# Designing a minibinder against a glutaredoxin family protein

The target is a glutaredoxin family protein from Betaproteobacteria.

Target sequence: MRLTLLSRTYCHLCHEMEQQVRARLPQGWGLEVVDIDQHPQLESQYDEQVPVLLAGEQELFHHFFDPAQWQAFLGRRGIG

Starting binder sequence: SLKMEIYRKLISFLQKKRSSLSEKTFNSFFKQIEDFRQDPSLTEFEQMEIFAQLYDQIIYMAHKEQ

Modelled complex:
Amino acid sequence: MRLTLLSRTYCHLCHEMEQQVRARLPQGWGLEVVDIDQHPQLESQYDEQVPVLLAGEQELFHHFFDPAQWQAFLGRRGIG
Amino acid sequence: SLKMEIYRKLISFLQKKRSSLSEKTFNSFFKQIEDFRQDPSLTEFEQMEIFAQLYDQIIYMAHKEQ
């Protein structure tokens, strides 16, 4: 499974969310970090929401890592 | 200008977070954004850096004070 973190340069909340996800990322899963300011469509859509954690096109949560939503997502994927 | 685009984004975002902030915290951010607008010495790099820092701080304080 490959997750996407929508991020921005100089963003401390983005760095904090990245650390929280990487610490809990199941083995064999990946995390792609995307700087929205390099992608005008992403910037216009997500400017006020970064950091955003996505699975495909589905938002899991934004601004702060959400442990309850993280565990619910893993549960839906059969990871306890 | 870049500075005026950043100013408009920050003011709009701060207003959207008004209900999650104490009056004191809201007024402090408003003053910081006005000081940013009035500072003629900022390079474009410094403007983007301040934008990201104020955006982070507004989110953090709105979360903390809600």

All structures and binding changes here are computed rather than measured, reflecting how a prediction model builds and judges each interface.

## Binder helix 3 and neighbouring helix 1

What happens when the binder takes p.Lys17Arg and p.Tyr55Asn together? Lys17, in helix 1, only grazes target His63. Tyr55, in helix 3, rests against target Glu48 and Val50 and hydrogen bonds to target His63 and the backbone of Glu48, Gln49 and Val50.

The pair is predicted to be strongly deleterious, so the starting design remains the parent, the best design so far and the basis of the next mutant. No reliable bound structure emerges. Losing the tyrosine's reach is the likelier cause, though the swaps are not tested separately.

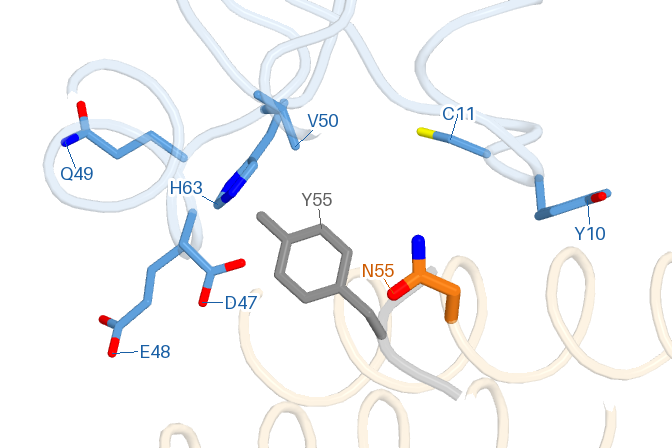
Binder p.Tyr55Asn is shown near target Glu48, Gln49, Val50 and His63, with the old side chain gray, the new one orange and target residues blue. Throughout, dashed lines are the polar contacts of just the one model drawn; some don't hold up in repeat predictions, and the text doesn't count them.

How does helix 3 respond to p.Asp56His with p.Ile59Leu? Asp56 touches target Cys11 and hydrogen bonds to the backbone of His12, while Ile59 lies against target Leu13, His63 and Phe64.

This mutant is predicted to bind far more weakly than the parent and is dropped. Its placement is too uncertain to show contacts. Histidine may disrupt the backbone bond, leucine's different branching may fit poorly, or both.

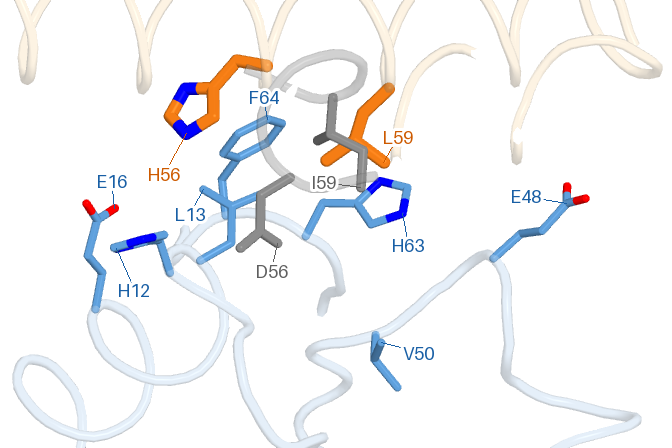
Binder p.Asp56His and p.Ile59Leu appear with target His12, Leu13, His63 and Phe64.

What do p.Phe13Asn and p.Glu49Ile do in combination? Phe13, in helix 1, leans on target Glu48, and Glu49, in helix 3, just brushes target Tyr10.

The modelled interface deteriorates, and the parent stays. The mutant has no dependable position on the target. Asparagine offers less packing surface than phenylalanine, which could matter, but either swap may be responsible.

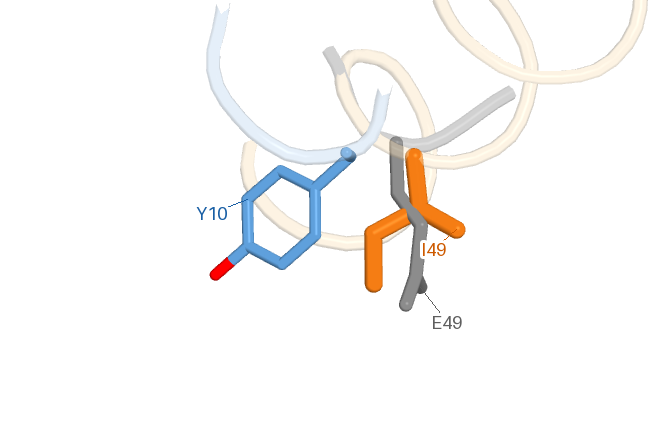
Binder p.Glu49Ile is drawn beside target Tyr10.

What does p.Asp56Ser do alone? It puts a small, neutral hydroxyl in place of the carboxylate that meets target Cys11 and the His12 backbone.

The swap is predicted to be harmful and is not kept. No trustworthy complex results. Backbone NH groups at the start of a helix, where target His12 sits, often welcome a negative charge, so serine may lack both the charge and the reach for this site.

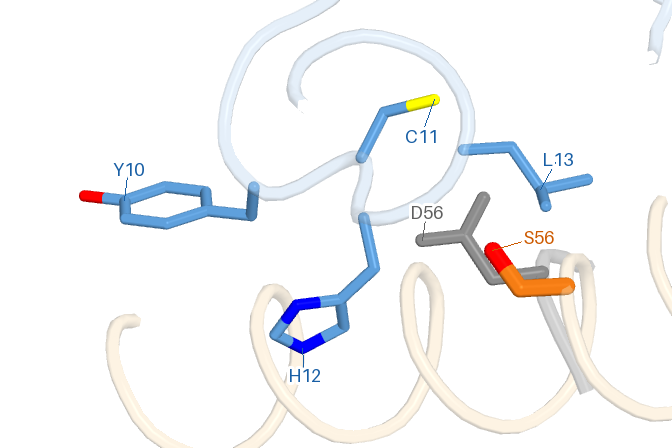
Binder p.Asp56Ser is shown with target Tyr10, Cys11, His12 and Leu13.

And what of p.Asp56Tyr? Here the same aspartate, beside target Cys11 and His12, gives way to a large aromatic ring.

This is predicted to be severely damaging, again with no clear binding arrangement, and Asp56 stays. Tyrosine removes the charge as serine does, and its bulk may also crowd the site, which would account for the greater penalty.

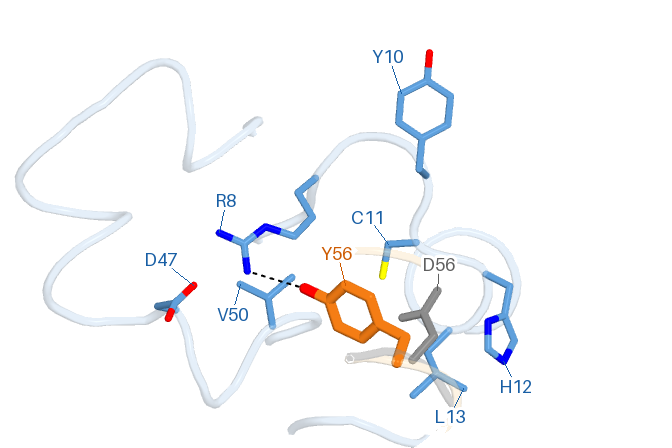
Binder p.Asp56Tyr appears among target residues including Tyr10, Cys11, His12 and Leu13.

## Around target Tyr10

What follows from p.Phe45Glu? Phe45, early in binder helix 3, lies against Tyr10 in a target loop.

The swap is predicted to be beneficial, and this mutant becomes the parent. Glu45 hydrogen bonds to target Tyr10, suggesting that a polar partner suits this spot better than ring packing alone. Binder Tyr55 also changes its contacts, giving up its bonds to the backbone of target Glu48, Gln49 and Val50 and settling against Asp47.

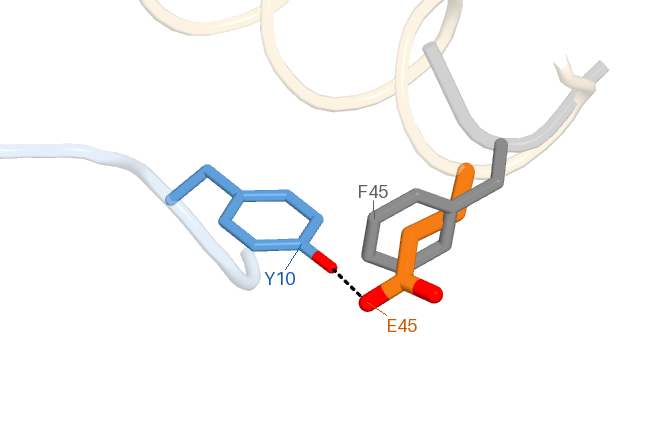
Binder p.Phe45Glu is shown next to target Tyr10.

How does the new parent take p.Glu45Tyr plus p.Glu49Asp? Both glutamates engage target Tyr10, Glu45 by a hydrogen bond and Glu49 by packing.

Much weaker binding is predicted, so neither swap is retained. The mutant cannot be placed with confidence. A ring at position 45 may forfeit the new bond, and the shorter aspartate may lose its packing, but their shares are unknown.

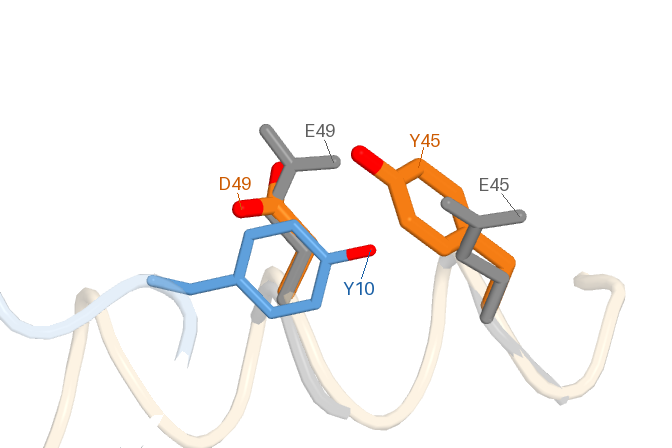
Binder p.Glu45Tyr and p.Glu49Asp are shown by target Tyr10, with the mutant laid onto the parent's pose.

What if the charge is reversed with p.Glu49Lys? In the parent, Glu49 rests on target Tyr10, one helical turn from binder Glu45.

The modelled interface improves, and Lys49 is carried forward. It rests on Tyr10 too, so the contacts do not explain the gain. One possibility is that lysine relieves repulsion with Glu45 while keeping a long side chain against the ring.

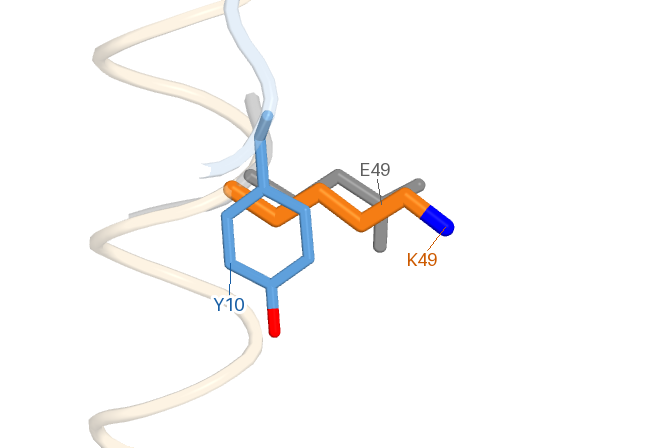
Binder p.Glu49Lys is drawn with target Tyr10.

## The target's Asp47 and Leu13 patches

What is the effect of p.Tyr55Asp? In the current parent, Tyr55 both touches and hydrogen bonds to target Asp47.

The swap is predicted to be highly deleterious and is discarded. Asp55 forms a salt bridge with target Arg8 but sits close to the negative Asp47, and binder Lys9 loses its own bridge to Asp47. The repulsion and the lost pairing probably outweigh the new one.

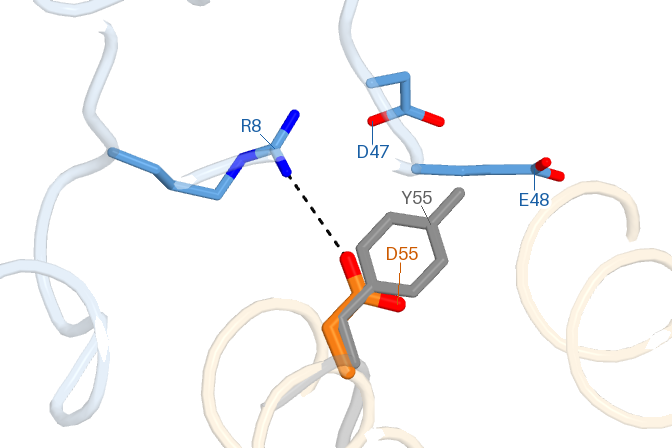
Binder p.Tyr55Asp appears with target Arg8, Asp47 and Glu48.

How do p.Glu5Arg and p.Tyr60Ile fare together? Glu5, in helix 1, has no consistent target contact, and Tyr60, in helix 3, only skims target Phe64.

The combination is predicted to be advantageous, and both swaps enter the parent. Ile60 now presses on target Leu13, although binder Asp56 loses a hydrogen bond to that residue's backbone. Arg5 finds no steady partner in this mutant. Better hydrophobic packing is a plausible reason, but added positive charge near an acidic surface could also contribute.

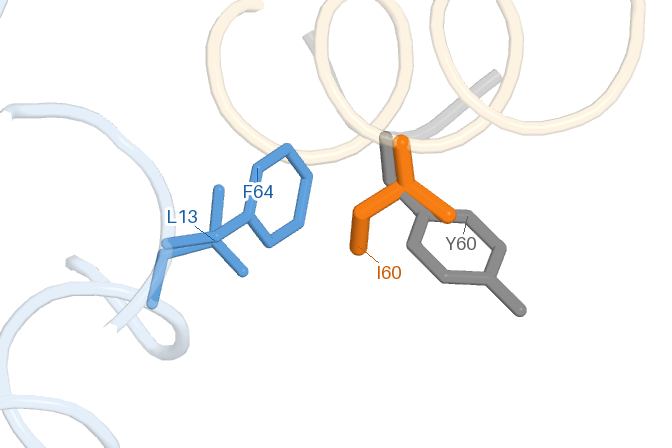
Binder p.Tyr60Ile is shown with target Leu13 and Phe64.

What does p.Lys9Tyr change in helix 1? Lys9 forms salt bridges with target Glu43 and Asp47 and also lies along Asp47.

The modelled interface deteriorates sharply, so Lys9 stays. Tyr9 hydrogen bonds to the side chain and backbone of target Asp47 and touches Asp47 and Glu48. Binder Tyr55 shifts from Asp47 to target Glu48 and Val50, and binder Glu45 loses packing against target Tyr10. The new contacts apparently cannot replace the salt bridges.

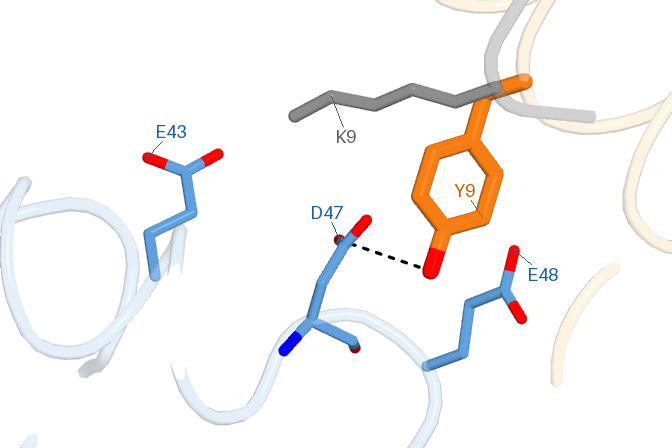
Binder p.Lys9Tyr is drawn near target Glu43, Asp47 and Glu48.

How does p.Ile59Glu play out? Ile59 sits against the largely nonpolar surface formed by target Leu13, His63 and Phe64.

It is predicted to be very harmful, leaving the parent unchanged. Glu59 keeps the same neighbours and even adds a hydrogen bond to target His63. The likely cost is stripping water from a carboxylate in a hydrophobic setting, which that bond may not repay.

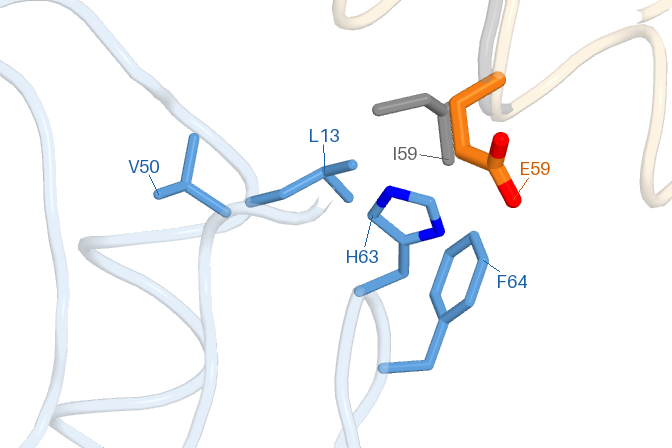
Binder p.Ile59Glu appears with target Leu13, Val50, His63 and Phe64.

## Around target Arg8 and Glu48

What comes of p.Tyr55Gln? The parent's Tyr55 still lies against target Asp47 and hydrogen bonds to it.

This mutant is predicted to bind more tightly and takes over as parent. Gln55 hydrogen bonds to target Arg8 and the backbone of Asp47, though binder Lys9 now sits near the like charge of Arg8. A neutral amide seems well suited between oppositely charged residues. Aspartate brings a charge here, and asparagine, tried only in a pair, may be too short.

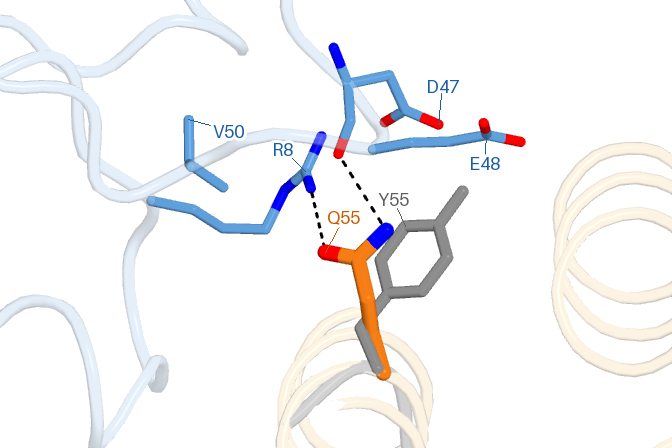
Binder p.Tyr55Gln is shown with target Arg8, Asp47, Glu48 and Val50.

What happens when p.Phe13Ile exchanges one hydrophobic side chain for another? The Phe13 ring lies against target Glu48.

The prediction is for far weaker binding, and Phe13 is kept. Ile13 still touches Glu48, but binder Lys16 no longer packs there. Binder Ser12 gains a hydrogen bond to Glu48, and binder Met48 meets target Asp37. These shifts suggest that the broad ring seats helix 1 in a way a smaller side chain cannot.

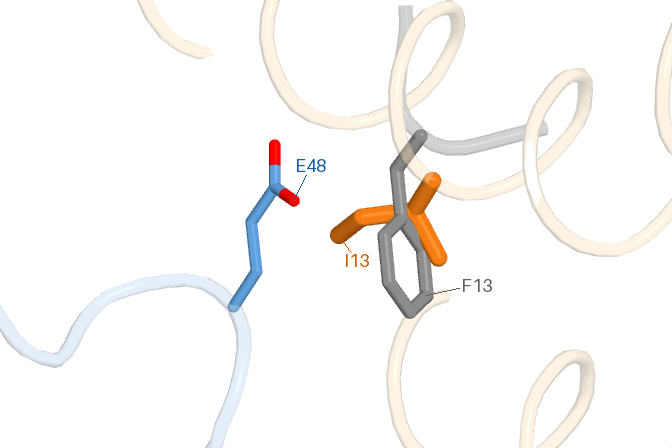
Binder p.Phe13Ile is drawn beside target Glu48.

What results from p.Ala52Tyr with p.Gln55Tyr? Ala52, in helix 3, nestles against target Arg8 and Tyr10, while Gln55 bonds to target Arg8 and the Asp47 backbone.

Together they are predicted to be damaging, and the parent stands. Tyr52 keeps alanine's neighbours and adds a hydrogen bond to target Asp37, while Tyr55 resumes its Asp47 contacts. Binder Lys9 is no longer close to Arg8 but loses packing on Asp47, as binder Glu45 does on Tyr10. Undoing the glutamine swap could explain the decline, so the effect of Tyr52 remains unresolved.

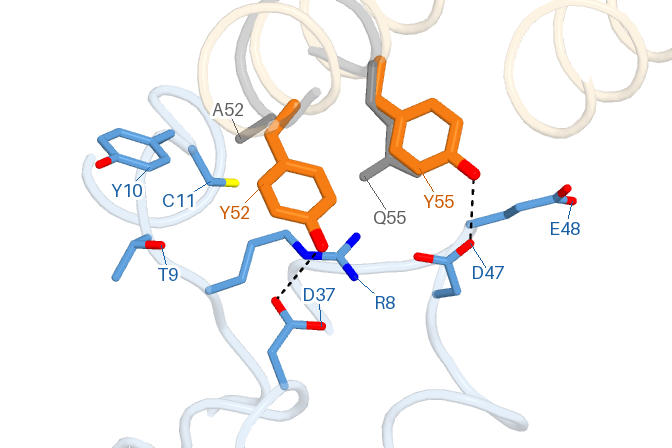
Binder p.Ala52Tyr and p.Gln55Tyr appear with target Arg8, Tyr10, Asp37 and Asp47.

How does helix 1 respond to p.Lys16Phe? Lys16 runs alongside target Glu48 and forms a salt bridge with it.

The swap is predicted to be deleterious and is set aside. Phe16 makes no lasting contact with the target, and binder Gln55 loses its bond to the backbone of target Asp47. The missing charge pair is the simplest explanation.

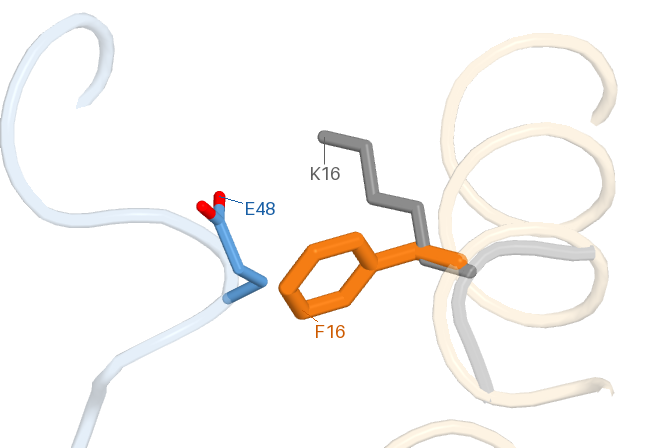
Binder p.Lys16Phe is shown near target Glu48.

## The whole interface

The best design carries p.Glu5Arg, p.Phe45Glu, p.Glu49Lys, p.Tyr55Gln and p.Tyr60Ile. It is predicted to bind far more tightly than the starting binder. Its interface is modelled with confidence, and in it Arg5 forms a salt bridge with target Glu43.

Final binder sequence: SLKMRIYRKLISFLQKKRSSLSEKTFNSFFKQIEDFRQDPSLTEEEQMKIFAQLQDQIIIMAHKEQ

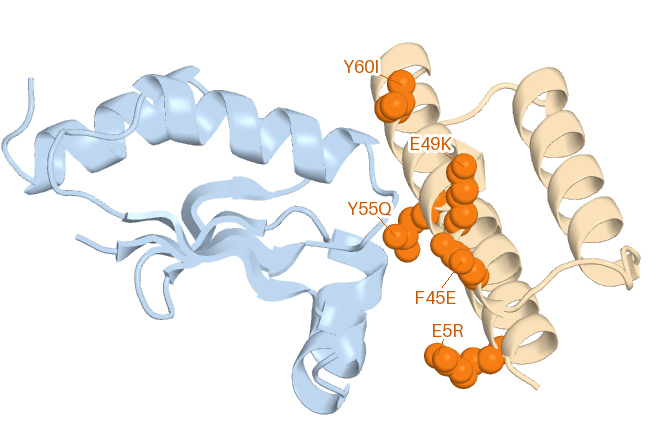
The final complex is shown with the target pale blue, the binder pale orange and the side chains that differ from the start as orange spheres.

On binder helix 1, the predictions favor positive side chains facing target Glu43, Asp47 and Glu48. Lys9 and Lys16 have the clearest support, with Arg5 a possible addition. Position 13 does best with its aromatic ring.

On binder helix 3, they favor a hydrogen bond acceptor, Glu45, and a long positive side chain, Lys49, beside target Tyr10. Neutral, polar Gln55 suits the space between target Arg8 and Asp47, and short, acidic Asp56 suits the target's His12 backbone. Hydrophobic Ile59 covers target Leu13 and Phe64, probably helped by binder Ile60 on Leu13.

The predictions argue against acidic residues at binder positions 55 and 59, aromatic replacements for Lys9 or Lys16, shrinking Phe13 and replacing Asp56. On this target, an added hydrogen bond is not expected to make up for a lost salt bridge or a poorly placed charge.